The target was an AmmeMemoRadiSam system radical SAM enzyme, or possibly one domain of it, with the sequence: MWFEITNLVVPTYTDDIDMIDEMCKWVAKYLGPDYPIHFSRFHPHYKLKSLPPTPVDFLEKARKVAMDNGLKFVYIGNVPGHEAENTYCPRCGRILIRRTGYVIREINIENSVCKFCGENIPGVWT

The starting design was a 64-residue minibinder: QPPEYFEVLLDKNLNIIGLRLKKKLNLLRIRSRGRVDWKAFGFEIVREVYDPKTRITRVYIRPQ

The predicted pose of the binder on its target:
């Protein structure tokens, strides 16, 4: 069963780096390192307009924590143009999917493998 | 001491919307083509409780 994980990072509520570290450890241990995880930026909404947007630096810190725990496919969401929107090969580090928002600009996966180093890239490729 | 378990929150469509590992709730959404098969990941379902007021289901899982 394939799935994708999203963590909406909301200032004061879910912006706790120790909780994120615990969640990443849990995911790595029980689900494995191959499922994609997104740390999504919160933007103020009418009912929550008193909260600031999530600092991008915090999202970058959360991504580093996730990758340090062995998670292979870690993204930052709702920050258009951020380099963490791309998919990177977990072995060679080359860009496998280059994205700008919802627009896919480049794909370097062929037959479910990285076309540069041959690393198997799990997911639904149809 | 009671065995440790993890609390999974499901919305009305049975999508995961939260995960409680210790005291605080992680707002975590898991999208899949169906309900997660916790047994396939080495968990047992200890208890499942539906709250009709919020339409949230709480599933309690632990490692086998």
């Amino acid at each position: 069963m394939w799935f994708e994980i999203t963590n909406l990072v909301v200032p004061t509520y879910t912006d706790d780096i120790d909780m994120i570290d615990e969640m990443c450890k849990w995911v790595a241990k029980y689900l494995g390192p191959d499922y994609p995880i997104h740390f999504s930026r919160f933007h103020p909404h009418y009912k929550l307009k008193s909260l600031p947007p999530t600092p991008v630096d915090f999202l970058e810190k959360a991504r580093k924590v996730a990758m340090d725990n062995g998670l292979k496919f870690v993204y930052i969401g709702n920050v258009p143009g951020h380099e963490a929107e791309n998919t990177y090969c977990p072995r060679c580090g080359r860009i496998l999917i280059r994205r700008t928002g919802y627009v896919i600009r480049e794909i370097n996966i062929e037959n479910s493998v990285c076309k540069f180093c041959g690393e198997n890239i799990p997911g639904v490729w149809t | 001491q009671p065995p440790e378990y993890f609390e999974v929150l499901l919305d009305k469509n049975l999508n995961i919307i939260g995960l409680r590992l210790k005291k605080k709730l992680n707002l975590l959404r898991i999208r899949s083509r169906g309900r997660v098969d916790w047994k396939a990941f080495g968990f047992e379902i200890v208890r499942e409780v539906y709250d009709p007021k919020t339409r949230i289901t709480r599933v309690y899982i632990r490692p086998q």

The site on the target combined a largely hydrophobic helical surface (M19, E22, M23, W26, Y30, L31), a strand (I5 to L8) and nearby loop residues, including M1, F3, E4, T14, D16 and Y35. All structures and binding outcomes reported here came from a model, and none was measured. Each design carried one or more swaps in the binder and was compared with the template, the best design up to that point.

The first design carried L21N and L28N, and predicted affinity decreased sharply. In the template, L21 lay in a loop against target E22 and W26, while L28, in strand 3, rested on target I5 and M23. The variant could not be placed reliably on the target. Polar amides probably suited this greasy surface poorly, although the effects of the two swaps could not be separated.

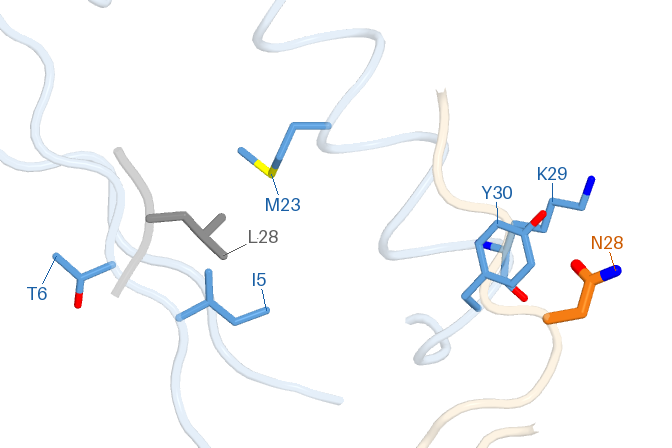
Binder swap L28N, laid onto the template's pose near target I5, T6, M23, K29 and Y30, with the old side chain gray, the new one orange and target residues blue. The close-ups each come from a single predicted structure, whose polar contacts are dashed; the text goes by what most predictions agree on, which may be fewer bonds.

L25M, R29S and R35I together were predicted to destabilize the complex severely. Binder loop residues L25 and R35 had only grazed target M19 and M1, respectively, and R29, in strand 3, had formed a backbone hydrogen bond with target T6. No dependable binding arrangement emerged. Serine can make the same backbone bond, so the old contacts did not explain a loss this large.

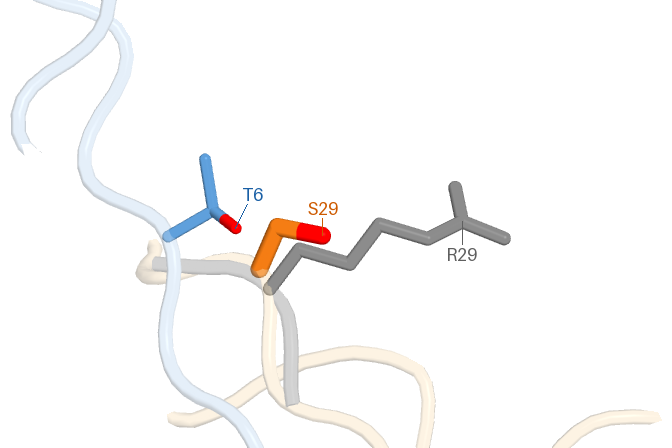
Binder swap R29S beside target T6.

With L27W alone, computed binding went down. Both leucine and tryptophan at this loop position leaned against target T14, and binder N26 gained a contact with target M19. No lost contact accounted for the decline, though the bulky indole may have fitted poorly beside a small threonine.

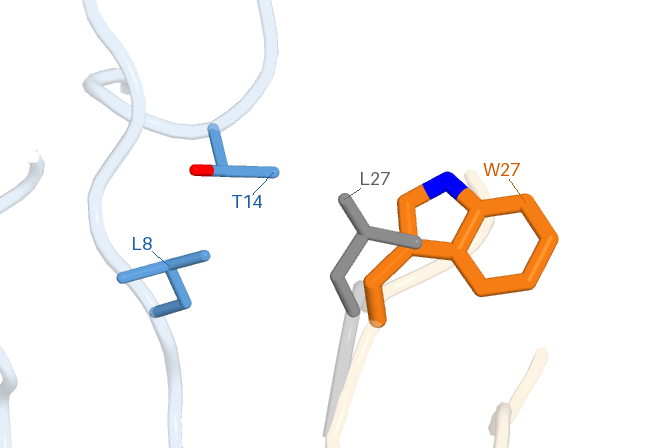
Binder swap L27W with target L8 and T14.

The next design combined F6E, L27R and S32D, and the modelled interaction got much weaker. F6, in strand 1 of the binder, had rested against target W26 and Y30. In the loops, L27 had met target T14, and S32 had met target M1 and F3. The variant's position on the target was uncertain. Each swap put a charge where an uncharged side chain had made close contact, so the cost of shedding water was a plausible cause.

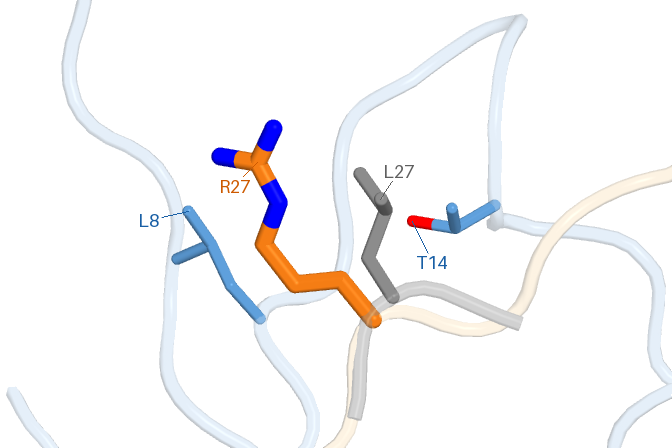
Binder swap L27R near target L8 and T14.

Pairing L21F with F41M brought a large decrease in predicted affinity. The template's L21 sat against target E22 and W26, and its loop residue F41 nestled among target F3, L31 and Y35. Both replacements were hydrophobic, yet the model found no convincing complex. Shape may have mattered, since one swap added a rigid ring and the other exchanged a ring for a flexible chain.

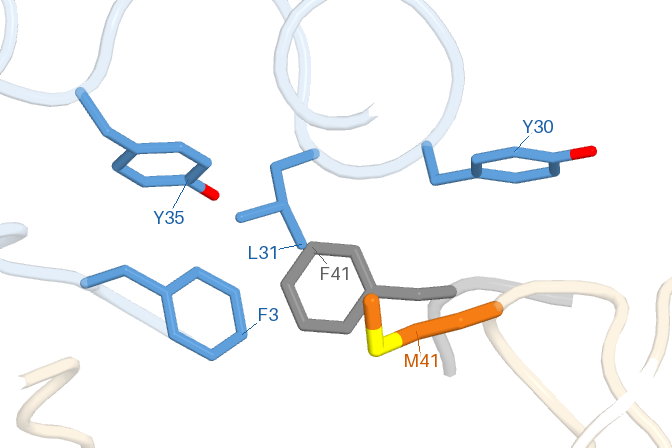
Binder swap F41M among target F3, Y30, L31 and Y35.

K24M was predicted to destabilize the complex. The lysine in this binder loop had formed a salt bridge with target D16 while lying along target M19. Methionine kept the M19 contact but had no charge to offer the aspartate. Elsewhere, binder N26 reached target M19 and binder S32 lost touch with target M1. The missing salt bridge was the likeliest reason for the decline.

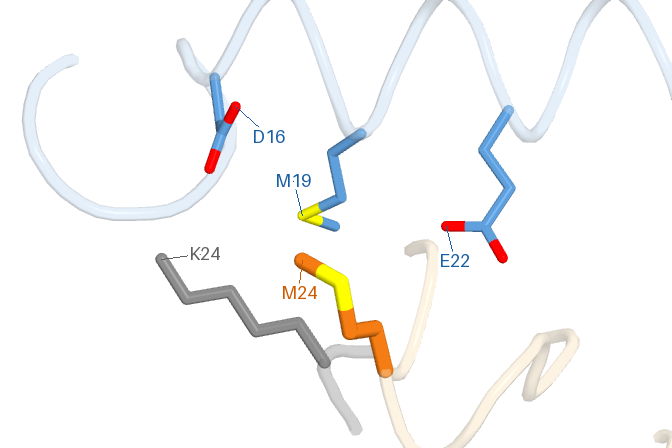
Binder swap K24M with target D16, M19 and E22.

After R31S, computed binding was essentially unchanged. Arginine and serine at this loop position made the same backbone hydrogen bond with target E4, which suggested that the long, charged side chain had contributed little. The template kept R31.

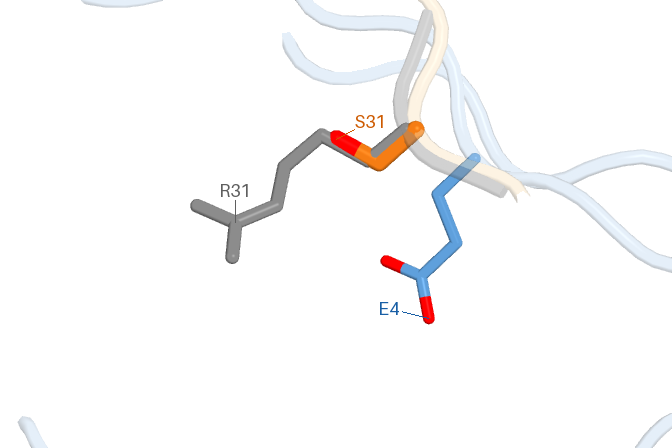
Binder swap R31S beside target E4.

W38Y made the modelled interaction far weaker. The binder's tryptophan, in a loop, had lain against target W26, and the tyrosine variant could not be positioned with any certainty. The smaller, more polar ring may have filled the space less well, either at the interface or within the binder itself.

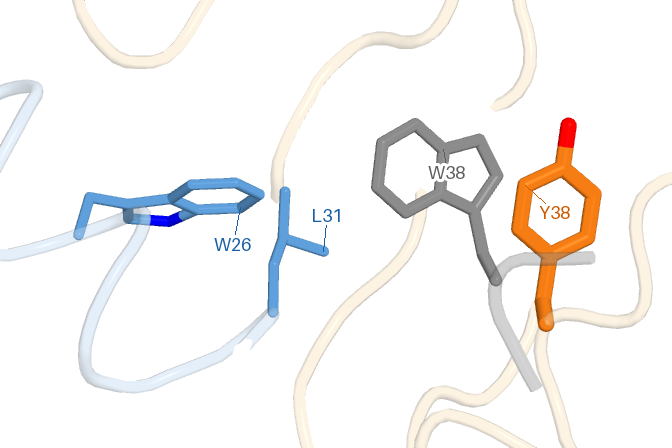
Binder swap W38Y near target W26 and L31.

A design with F6L showed a steep decrease in predicted affinity. The phenylalanine had met the rings of target W26 and Y30, whereas the leucine variant had no trustworthy bound structure. Because leucine is also hydrophobic, this single swap suggested that position 6 needed the size or flat face of an aromatic ring.

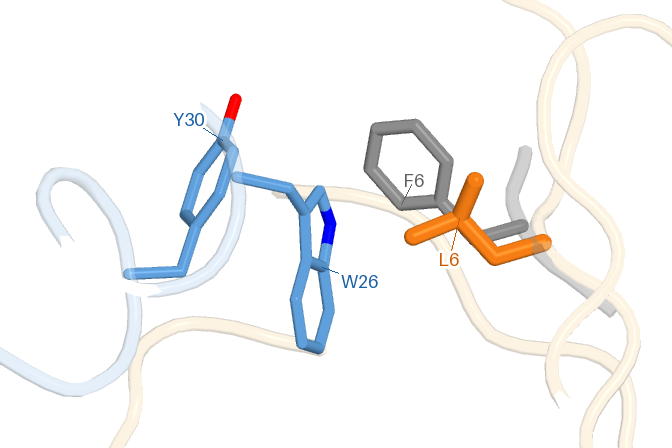
Binder swap F6L with target W26 and Y30.

When K24L, V36I and F43Y were combined, computed binding went down a long way. In the template, K24 had paired with target D16 and touched target M19, loop residue V36 had touched target M1, and F43, in strand 4, had rested on target W26 and Y30. The new contacts could not be established reliably. Leucine, like methionine, could not form the salt bridge, but the other swaps may also have contributed.

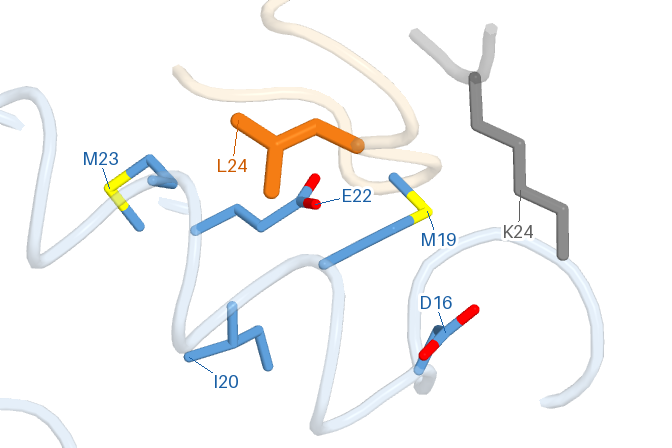
Binder swap K24L, laid onto the template's pose near target D16, M19, I20, E22 and M23.

K24R with F43M left predicted affinity about where it had been. Binder R24 preserved the salt bridge to target D16 and the contact with target M19, and added a hydrogen bond to the backbone of target Y13. Binder M43 occupied the phenylalanine's place against target W26 and Y30. Both swaps may have been neutral, or their effects may have cancelled, and the template was retained.

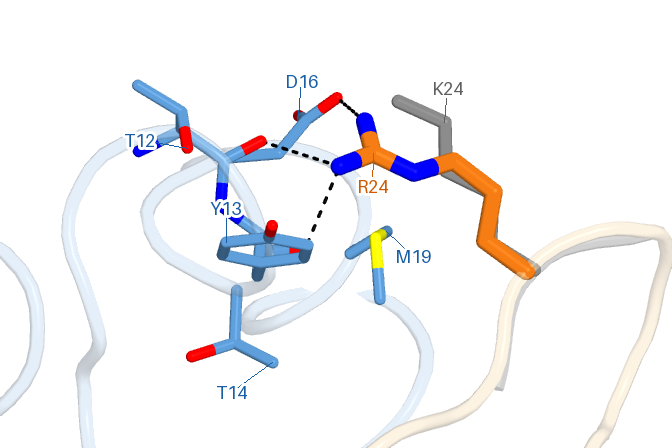
Binder swap K24R with target T12, Y13, T14, D16 and M19.

The combination of K24E and R35Y was predicted to destabilize the complex greatly. The model gave no credible placement for this variant. Binder R35 had only skimmed target M1, but K24 had been the charge partner of target D16. A glutamate there would be expected to repel the aspartate, making K24E the likelier cause, although it was not tested alone.

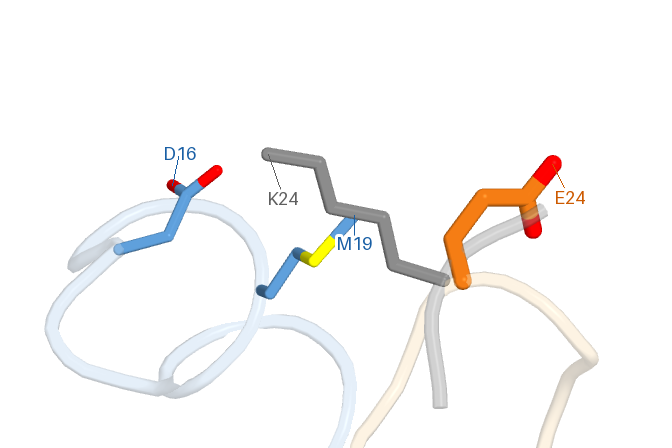
Binder swap K24E near target D16 and M19.

With F6Y and V36I, the modelled interaction got stronger. Binder Y6 kept an aromatic ring against target W26 and Y30. The slightly larger I36 met target F3, where valine had met target M1, and binder N26 gained a contact with target M19. Either swap could have supplied the improvement. V36I had also appeared alongside K24L and F43Y, so that earlier loss probably owed more to those swaps. This design became the template.

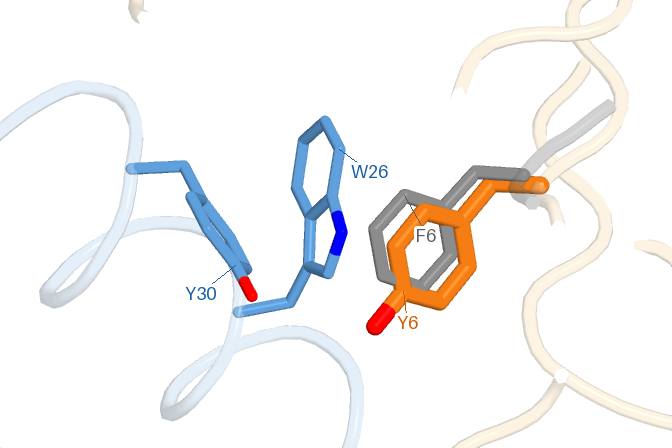
Binder swap F6Y with target W26 and Y30.

R29Q, made on the new template, had no appreciable effect on computed binding. Glutamine maintained the backbone hydrogen bond from strand 3 to target T6, while a contact between neighboring binder L28 and target N7 disappeared. Pairing between backbones evidently did not require arginine. The swap was not carried forward.

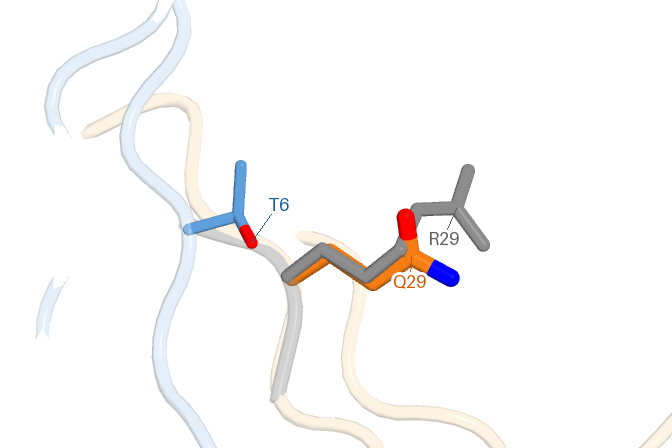
Binder swap R29Q beside target T6.

The next design contained R29W, R31M and S32R, and its predicted affinity decreased. Binder W29 only brushed target I5 and T6, without the backbone bond to T6. M31 no longer bonded to target E4, and R32 lacked the serine's contacts with target M1 and F3; neither held any lasting contact with the target. The swaps appeared to have loosened this whole stretch of the binder, though no single one could be blamed.

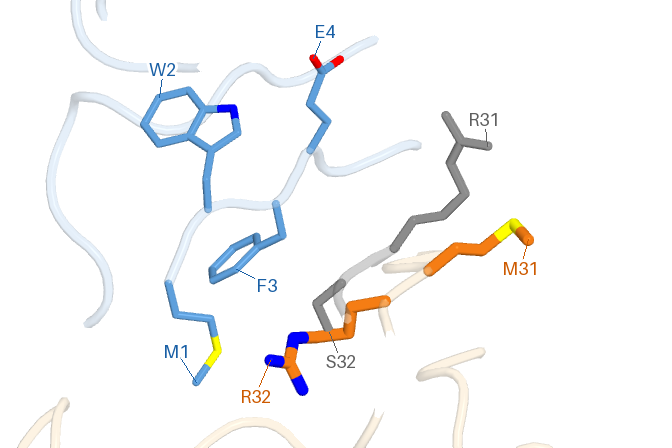
Binder swaps S32R and R31M near target M1, W2, F3 and E4.

F43L was predicted to stabilize the complex. Leucine in strand 4 still lay against target W26 and Y30, and binder F41 now reached target Y30 as well. The smaller side chain may have let this hydrophobic cluster settle more closely. The gain came even though binder L28 lost its contact with target N7, R31 its backbone bond with target E4, and S32 its contact with target M1, which suggested that these were dispensable. The template now carried F6Y, V36I and F43L.

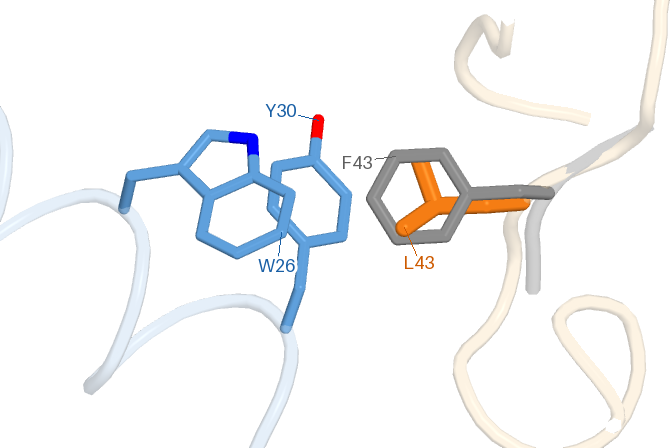
Binder swap F43L with target W26 and Y30.

On adding K22R, K24R and R29L, computed binding went up. In the binder's loop, R22 kept the lysine's close contact and salt bridge with target E22. R24 held on to target D16 and M19 and again hydrogen-bonded to the backbone of target Y13, as arginine's branched, donor-rich tip allows. Binder L29 preserved the backbone bond to target T6, and L28 regained target N7. K24R had brought no net gain when paired with F43M, so its extra bond could not be credited on its own. All three swaps entered the template.

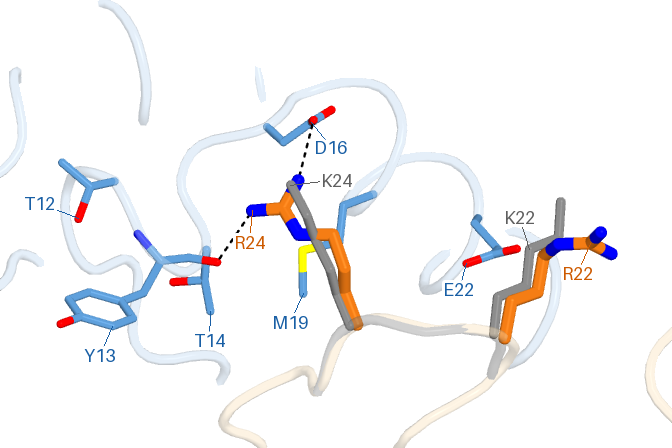
Binder swaps K24R and K22R with target T12, Y13, T14, D16, M19 and E22.

L19F, R31P and R35K together made the modelled interaction very much weaker. Binder L19, in strand 2, had rested against target W26. R31 had only lightly touched target F3 and E4, and R35 had just reached target M1. The variant's bound arrangement was unreliable. Phenylalanine may have crowded the target's tryptophan, or proline may have distorted the loop after strand 3, but the causes could not be separated.

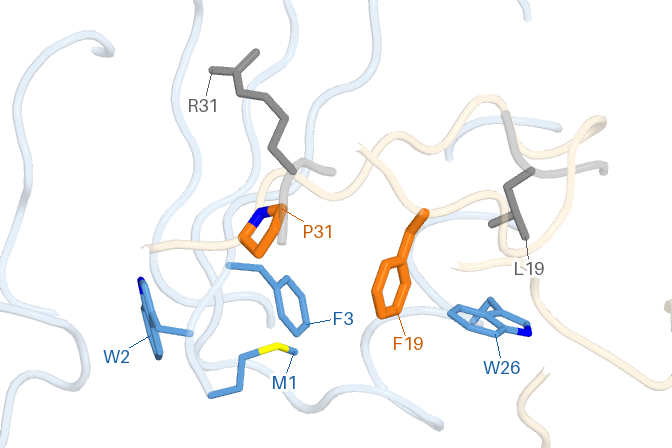
Binder swaps R31P and L19F near target M1, W2, F3 and W26.

The best design overall therefore carried F6Y, K22R, K24R, R29L, V36I and F43L. Its predicted affinity was far higher than that of the starting design, and its interface was modelled with confidence. Its sequence was: QPPEYYEVLLDKNLNIIGLRLRKRLNLLLIRSRGRIDWKAFGLEIVREVYDPKTRITRVYIRPQ

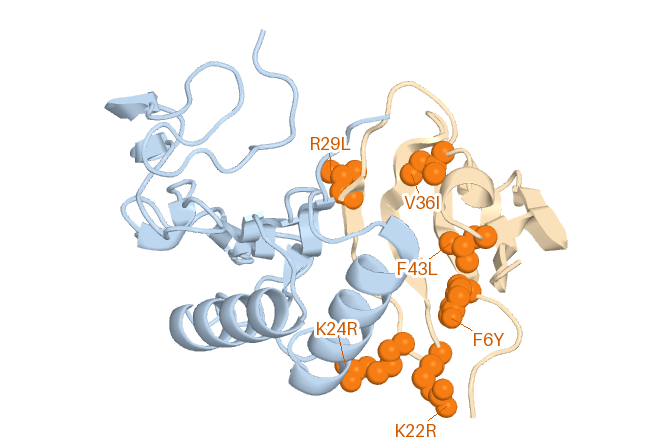
The whole final complex, with the target pale blue, the binder pale orange and side chains that differ from the start shown as orange spheres.

Overall, the predictions favored a closely fitted hydrophobic cluster around target W26 and Y30, built from binder positions 6, 19, 21, 41 and 43. Position 6 called for an aromatic ring, whereas position 43 did better with leucine than with phenylalanine. Binder L28 covered target M23, and I30, I36 and F41 gathered around target F3. Tryptophan was preferred to tyrosine at binder position 38, although it was not among the final contacts, so its role may have been partly structural.

Beside this cluster, the predictions favored a positive charge at binder position 24, facing target D16, and the best design kept another at position 22, facing target E22. Binder positions 27 and 29 made backbone hydrogen bonds to target L8 and T6, with arginine, glutamine and leucine all accommodated at 29. The single swaps to avoid were F6L, W38Y, L27W and K24M. Less certainly, because they were tested only in combinations, the predictions also argued against polar or charged residues in the hydrophobic cluster, a negative charge facing target D16, and bulky replacements that disturbed the pairing with the target's strand.